# Tuning a nanobody against Csm2

The target was the CRISPR system Cms protein Csm2.

Target sequence: MMNGRQEKFKKIKELKKLIDQHKGLEHINLKELLKPEGGFAKEIVREAGLTISQLRKIFAEFKAIYHKYNKNPDEAKYQMYKLYPLIQYQINRDVIEKEFGYLIFSILDSLDSNPTEQNFKRTMDFMEALVAYAKTKA

Starting nanobody, numbered sequentially along the chain: EVQLVESGGGLVQAGGSLGLSCSASGLTFSSNVNGWYRQAPGKQREFVARIGLFGKTEYADTVKGRFTISRDNAKNTVYLQMNSLKPEDTAVYYCSSRPIGGPTYWGQGTLVTVSS

In silico complex, binder last:
């Protein structure tokens, strides 16, 4: 039982550790992040059972932040900070797996401490890949 | 033009305390990541402390419990309070500031010497 849940979220936990160690996605191997076989994005969609509907709000928030951070850094900062309670609310309602929510917190923490252009770009690349690999619910 | 200026460095005996400050022109700290780094002679510049966009602080293991970073947005100033200083803390201390999506800006540095 405990080993099964630990095994189920292996890629999420691995990526979270790498994000925390490297202060974001910018130094993580791009091929390993995005590739369709064994890559982080596709495996995380599988592990957390992510659907487009579950990702829709999160993706929209990150996309909006990505388009405004250069032009309106204070507004982007505010919008990033509001994502923390949004993600926690989705965890509390079992809309997303808590392990995926914790991964999003690690991404946000990395933008908090390391708000580089490349970290924002890699974050957006990752979110786009999650959407691309996500299952559609019937 | 962005300019960061450190102040407060000097000579202090081991066990003593020293407060550093960093002020800026051409840059507003309130939506930036601010940090302190240090460089001893012949060594690489190393991380000391950081305060993030949301005010979360981080410290190098070697200074935890002894050093405190803080930021006063009204004064556009970042501080480093250094307590229980050791000779190994001797270095030139640099403040840093990184705007969202921008480059890291550095001050000229202030020398801290901790004598036995």
């Amino acid at each position: 039982m405990m080993n099964g849940r630990q095994e189920k979220f292996k890629k999420i936990k691995e990526l979270k550790k790498l994000i925390d160690q490297h202060k974001g996605l910018e130094h993580i191997n791009l091929k390993e992040l995005l590739k369709p076989e064994g890559g982080f994005a596709k495996e995380i969609v599988r592990e957390a059972g992510l659907t487009i509907s579950q990702l829709r709000k999160i993706f929209a928030e990150f996309k909006a932040i990505y388009h405004k951070y250069n032009k309106n850094p204070d507004e982007a900062k505010y919008q990033m900070y509001k994502l923390y309670p949004l993600i926690q609310y989705q965890i509390n309602r079992d809309v997303i797996e808590k392990e995926f929510g914790y991964l999003i917190f690690s991404i946000l923490d990395s933008l908090d401490s390391n708000p580089t252009e490349q970290n924002f770009k890699r974050t957006m690349d990752f979110m786009e890949a999650l959407v691309a690999y996500a299952k559609t619910k019937a | 033009e962005v300019q960061l200026v450190e102040s407060g460095g000097g000579l202090v005996q081991a066990g003593g305390s020293l407060g550093l400050s960093c002020s800026a022109s051409g840059l507003t700290f309130s939506s930036n990541v601010n940090g302190w780094y240090r460089q001893a002679p012949g060594k690489q510049r190393e991380f000391v402390a950081r305060i993030g966009l949301f005010g979360k602080t981080e410290y190098a293991d070697t200074v935890k419990g002894r050093f405190t970073i803080s930021r006063d947005n009204a004064k556009n100033t970042v501080y480093l309070q250094m307590n229980s200083l050791k000779p190994e803390d001797t270095a030139v201390y640099y403040c840093s500031s990184r705007p969202i999506g921008g480059p890291t800006y550095w001050g000229q540095g202030t020398l801290v010497t901790v004598s036995s």

All structures and changes in binding described here were predicted by computation, and none was measured.

1. With isoleucine 100 changed to glutamine, the binder's predicted affinity for the target fell sharply. Ile100, in CDR3, had rested against the target's Tyr69, Pro73, Pro115 and Phe120, a group of rings well suited to a hydrocarbon side chain. The candidate could not be placed reliably on the target, so no new contacts were available to explain the loss.

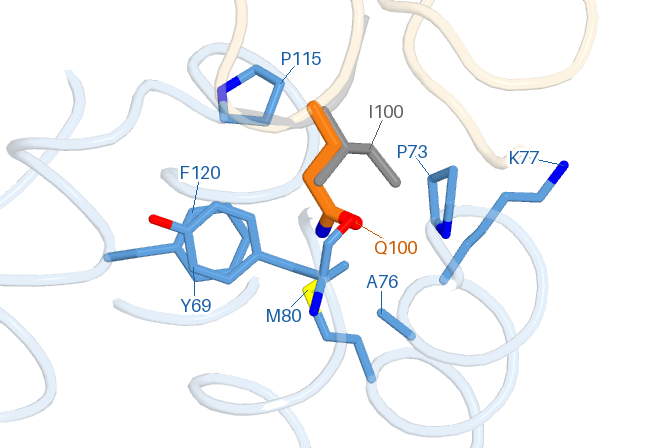
Isoleucine 100 to glutamine is laid onto the parent's pose, with the old side chain gray, the new one orange, and target residues including Tyr69, Pro73 and Phe120 blue. Dashes in these pictures mark polar contacts in a single prediction; the text goes by what most predictions agree on, which may be fewer bonds.

2. Upon changing serine 30 to glycine and arginine 98 to tyrosine, the complex was predicted to form less readily. In CDR1, Gly30 kept the hydrogen bond from its backbone to the target's Lys77. In CDR3, Tyr98 lay against the target's Pro115 and Thr116, as the arginine had. These contacts did not explain the decline, and neither change could be blamed alone.

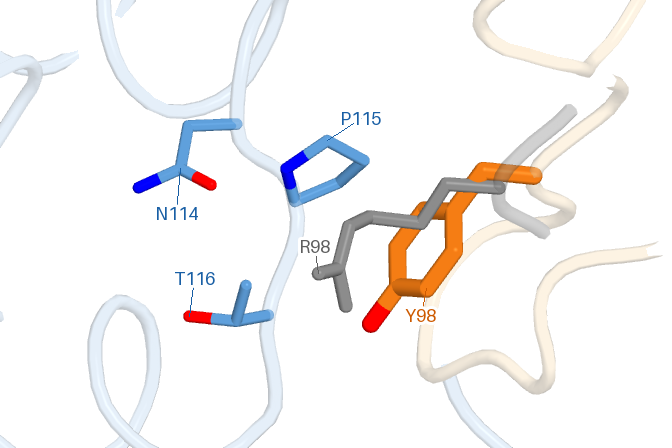
Arginine 98 to tyrosine is shown beside the target's Asn114, Pro115 and Thr116.

3. Changing valine 33 to alanine and phenylalanine 54 to valine made the modelled binder much looser than the parent sequence. Val33 in CDR1 had touched the target's Ser113 and Pro115, while Phe54 in CDR2 had nestled among its Lys77, Met80, Tyr81, Tyr84 and Asp112. No dependable complex emerged. Shrinking both side chains probably removed useful packing, though their separate shares were unknown.

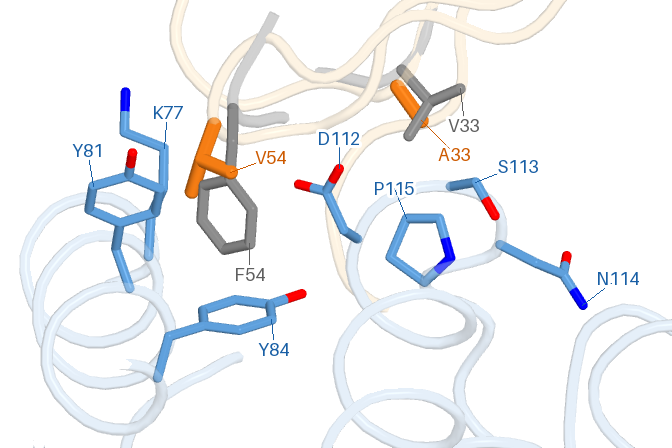
Valine 33 to alanine and phenylalanine 54 to valine appear with the target's Tyr81, Tyr84, Ser113 and Pro115.

4. With the change of lysine 56 to tyrosine in place, the target was predicted to be engaged worse than by the parent sequence. This CDR2 lysine had only grazed the target's Asp109 and Asp112, and the tyrosine similarly brushed Tyr81 and Asp112. The binder's Ser31 also gained a hydrogen bond to the target's Lys77, so the contacts offered no clear reason for the setback.

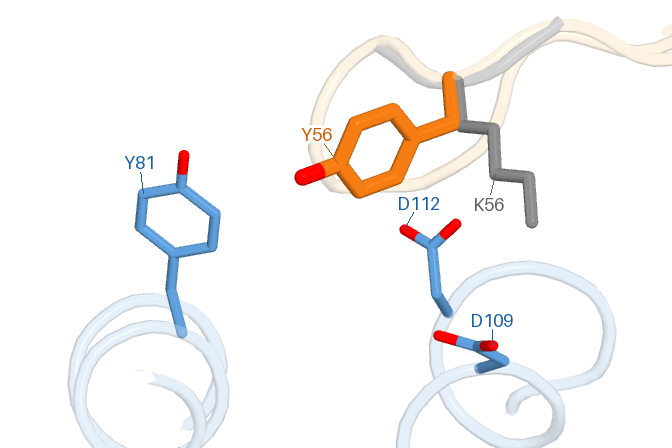
Lysine 56 to tyrosine is shown near the target's Tyr81, Asp109 and Asp112.

5. When phenylalanine 54 was changed to glutamate, the target was expected to find the binder a far looser partner. The prediction settled on no trustworthy arrangement. Glutamate removed the ring that had met the target's Met80, Tyr81 and Tyr84, and would bring a negative charge near its Asp112. Both effects plausibly hurt, since burying a charge costs favorable interactions with water.

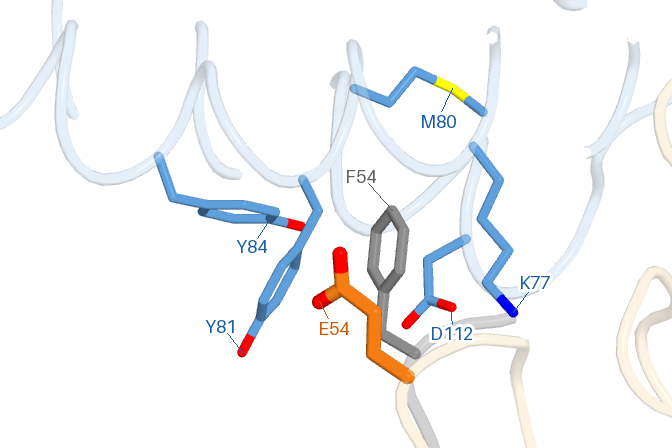
Phenylalanine 54 to glutamate is overlaid on the parent's pose among the target's Met80, Tyr81, Tyr84 and Asp112.

6. With leucine 53 changed to lysine, computed affinity dropped steeply. Leu53 in CDR2 had fitted against the target's Lys77, Asp112 and Pro115, with its backbone hydrogen-bonded to Asp112. The candidate's binding position was uncertain, but a long, charged side chain probably matched this space poorly, especially beside the target's own Lys77.

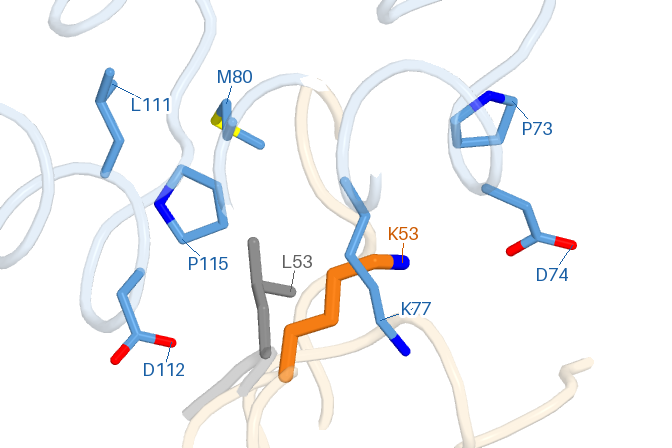
Leucine 53 to lysine is laid onto the parent's pose beside the target's Lys77, Asp112 and Pro115.

7. Upon changing valine 33 to asparagine, the modelled complex formed far less readily. Valine had offered a compact, nonpolar surface to the target's Ser113 and Pro115. No reliable structure was obtained with asparagine, whose amide needs hydrogen-bond partners and may have been a poor neighbor for the proline ring.

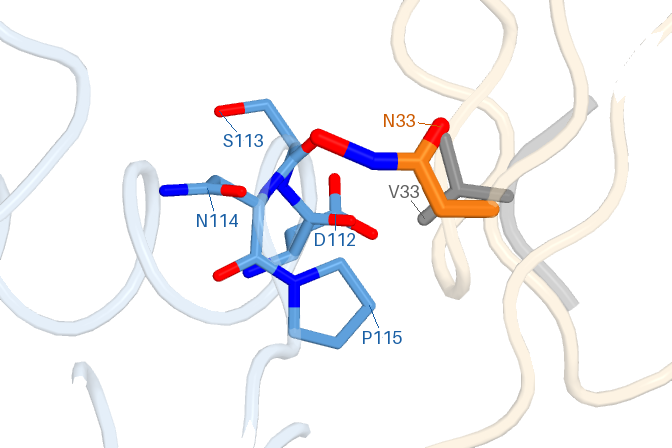
Valine 33 to asparagine appears alongside the target's Asp112 through Pro115.

8. Changing glutamate 58 to tyrosine gave a binder predicted to be tighter than the parent sequence. Glu58 in CDR2 had formed a salt bridge with the target's Lys23. Tyr58 gave that up, instead lying against the target's Ser113 and hydrogen-bonding to Asp112. Salt bridges open to water are often worth little, so a ring offering both packing and a hydroxyl may have been the better trade. The change was carried forward.

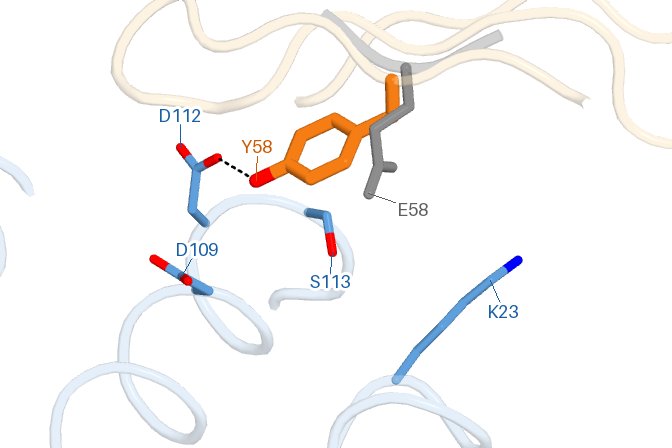
Glutamate 58 to tyrosine is shown with the target's Lys23, Asp112 and Ser113.

9. With the change of isoleucine 100 to tyrosine in place, computed engagement of the target was far worse than with the new parent sequence. The candidate found no convincing position. Although the target's Tyr69 and Phe120 might seem inviting to another aromatic residue, a rigid ring may have been too bulky for the space they share with Pro73 and Pro115.

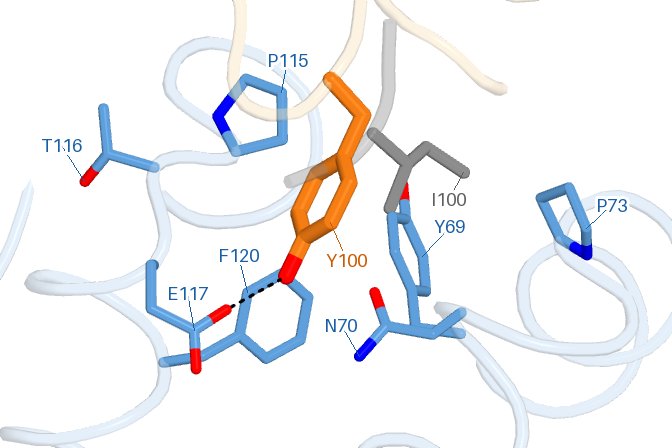
Isoleucine 100 to tyrosine is drawn among the target's Tyr69, Pro73, Pro115 and Phe120.

10. When glycine 52 was changed to glutamate, the binder became a much looser predicted partner. Gly52 in CDR2 had made only glancing contact with the target's Asp112, and the candidate could not be positioned with confidence. Glutamate could have crowded the loop or repelled that aspartate. A residue that touches little can still matter by leaving room.

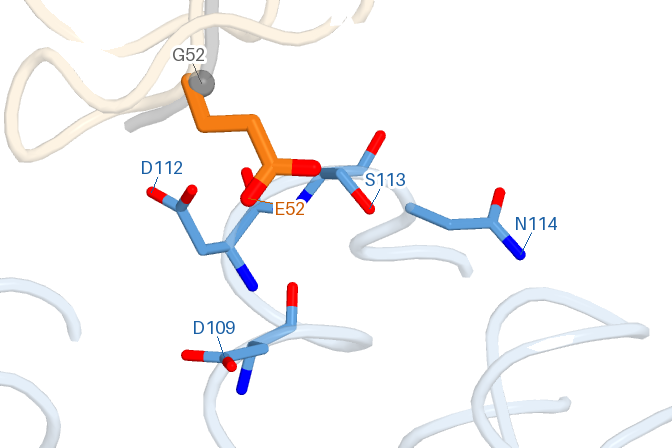
Glycine 52 to glutamate is overlaid on the parent's pose near the target's Asp109, Asp112 and Ser113.

11. With valine 33 changed to tyrosine, expected affinity fell a long way. No credible arrangement replaced the one in which valine met the target's Ser113 and Pro115. Taken with the asparagine result, and more tentatively the paired alanine change, this suggested a need for both valine's size and its nonpolar character.

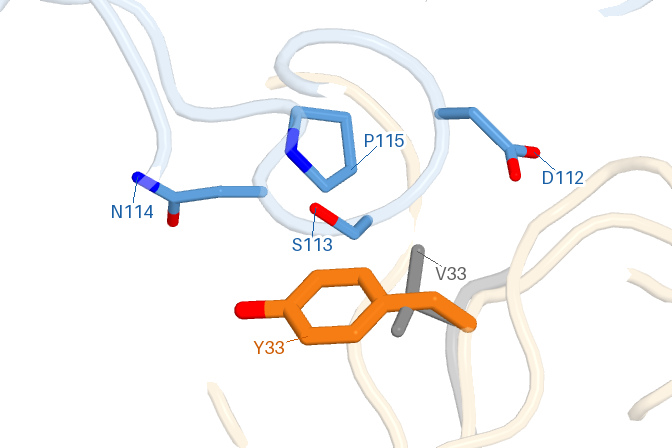
Valine 33 to tyrosine is shown beside the target's Ser113, Asn114 and Pro115.

12. Upon changing isoleucine 100 to glutamine in the parent sequence carrying Tyr58, the complex was predicted to form more readily. Gln100 preserved the packing against the target's Tyr69, Pro73, Pro115 and Phe120 and added a hydrogen bond to the backbone of Pro73. Elsewhere, the binder's Ser31 gained contact with the target's Pro73, while its Arg98 lost contact with Pro115. Glutamine's flexible stem apparently supplied packing while its amide found a partner. The same change had fared very badly in candidate 1, which differed only at position 58. Perhaps Tyr58 steadied the complex enough to accommodate it, though the contacts did not establish this. Gln100 was kept.

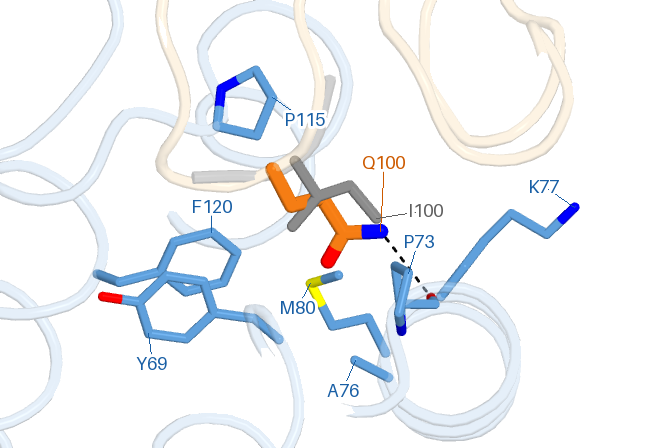
Isoleucine 100 to glutamine appears with the target's Tyr69, Pro73, Pro115 and Phe120.

13. Changing leucine 53 to alanine and glycine 101 to leucine left the modelled binder far looser than the parent sequence. Its placement on the target was unresolved. Alanine would have removed much of leucine's reach toward the target's Lys77, Asp112 and Pro115. In CDR3, added bulk might have disturbed the hydrogen bond between the backbones of Gly101 and the target's Pro115. Either change, or both, could have been responsible.

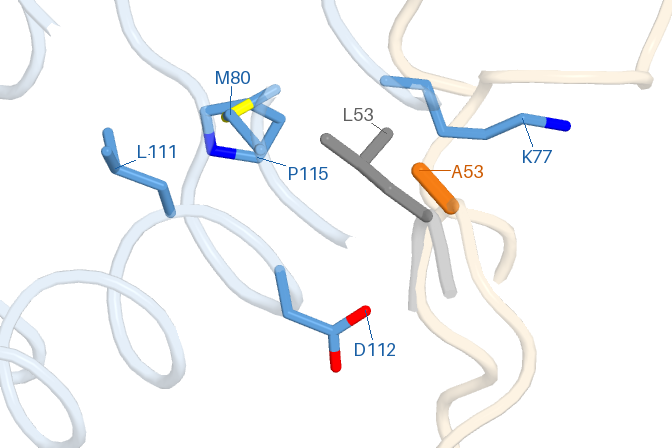
Leucine 53 to alanine is laid onto the parent's pose near the target's Lys77, Asp112 and Pro115.

14. With the changes of arginine 50 to lysine and lysine 56 to tyrosine in place, the target was predicted to be engaged better than by the parent sequence. Arg50 in CDR2 had touched the target's Ser113 but sat near the like charge of Lys23. Lys50 kept the Ser113 contact, added a hydrogen bond to its backbone, and no longer made that close approach. Tyr56 settled against the target's Asp112, which Lys56 had merely skimmed. Reduced repulsion and closer packing may both have helped. Tyr56 alone had been unfavorable in candidate 4, but that was a different background, so neither change could take sole credit. Both were carried forward.

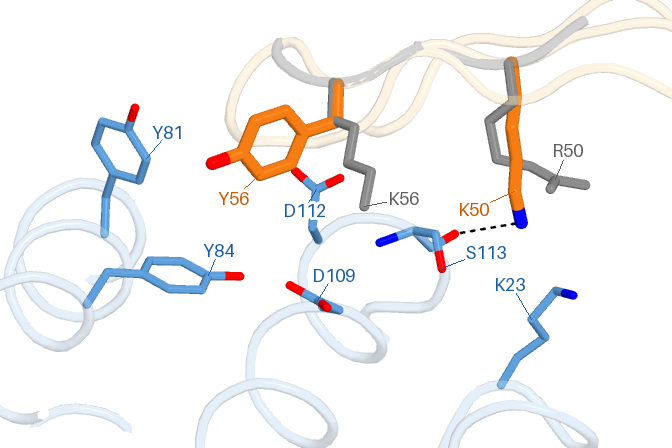
Arginine 50 to lysine and lysine 56 to tyrosine are shown with the target's Lys23, Asp112 and Ser113.

15. When leucine 53 was changed to valine, the target was expected to find the binder a much looser partner. Val53 still touched the target's Lys77 and Pro115, and its backbone still bonded to Asp112. However, it lost both the packing against Asp112 and the hydrogen bond to that residue's backbone. Valine is shorter and branches closer to the main chain, so nonpolar character without leucine's shape seemed insufficient.

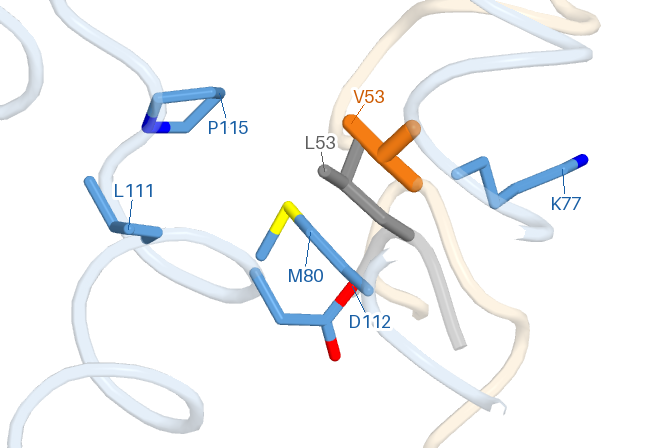
Leucine 53 to valine is drawn beside the target's Lys77, Asp112 and Pro115.

16. With leucine 53 changed to lysine in the current parent sequence, predicted affinity again fell sharply. As in candidate 6, no reliable complex emerged. The gains made elsewhere apparently could not make up for losing leucine's fit against the target's Lys77, Asp112 and Pro115.

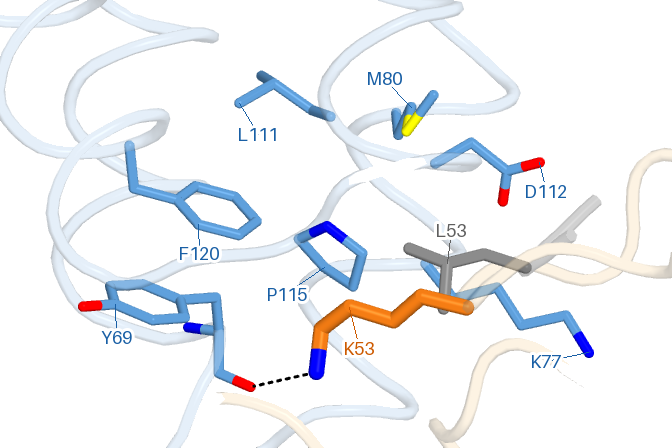
Leucine 53 to lysine appears among the target's Lys77, Met80, Asp112 and Pro115.

The best design overall was candidate 14, which was predicted to bind far better than the starting nanobody and had a confidently modelled interface. It combined arginine 50 to lysine, lysine 56 to tyrosine, glutamate 58 to tyrosine and isoleucine 100 to glutamine.

Final sequence: EVQLVESGGGLVQAGGSLGLSCSASGLTFSSNVNGWYRQAPGKQREFVAKIGLFGYTYYADTVKGRFTISRDNAKNTVYLQMNSLKPEDTAVYYCSSRPQGGPTYWGQGTLVTVSS

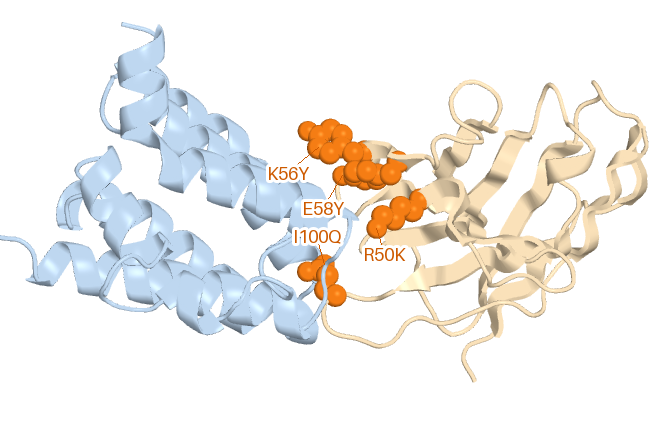
The whole final complex is shown with the target pale blue, the binder pale orange, and the side chains that differ from the start as orange spheres.

The predictions favored a binder whose CDR2 fitted closely around the target's Asp112 and Ser113. This meant leucine at binder position 53, with its backbone bonded to Asp112, and phenylalanine at 54 against the target's Met80, Tyr81 and Tyr84. Tyrosine at 58 added packing and a hydrogen bond, and Lys50 and Tyr56 were favored as a pair. Around the target's Pro115, the preferred binder had a compact, nonpolar Val33, a backbone bond from Gly101, and a medium-sized side chain at 100, where glutamine helped only once Tyr58 was present. The binder's Ser30 and Ser31 supplied hydrogen bonds around the target's Asp74 and Lys77.

The predictions disfavored glutamate at binder positions 52 and 54, a shorter or positively charged side chain at 53, a polar or bulky one at 33, and tyrosine at 100. They also showed that a change rejected in one parent sequence could be worth testing in another.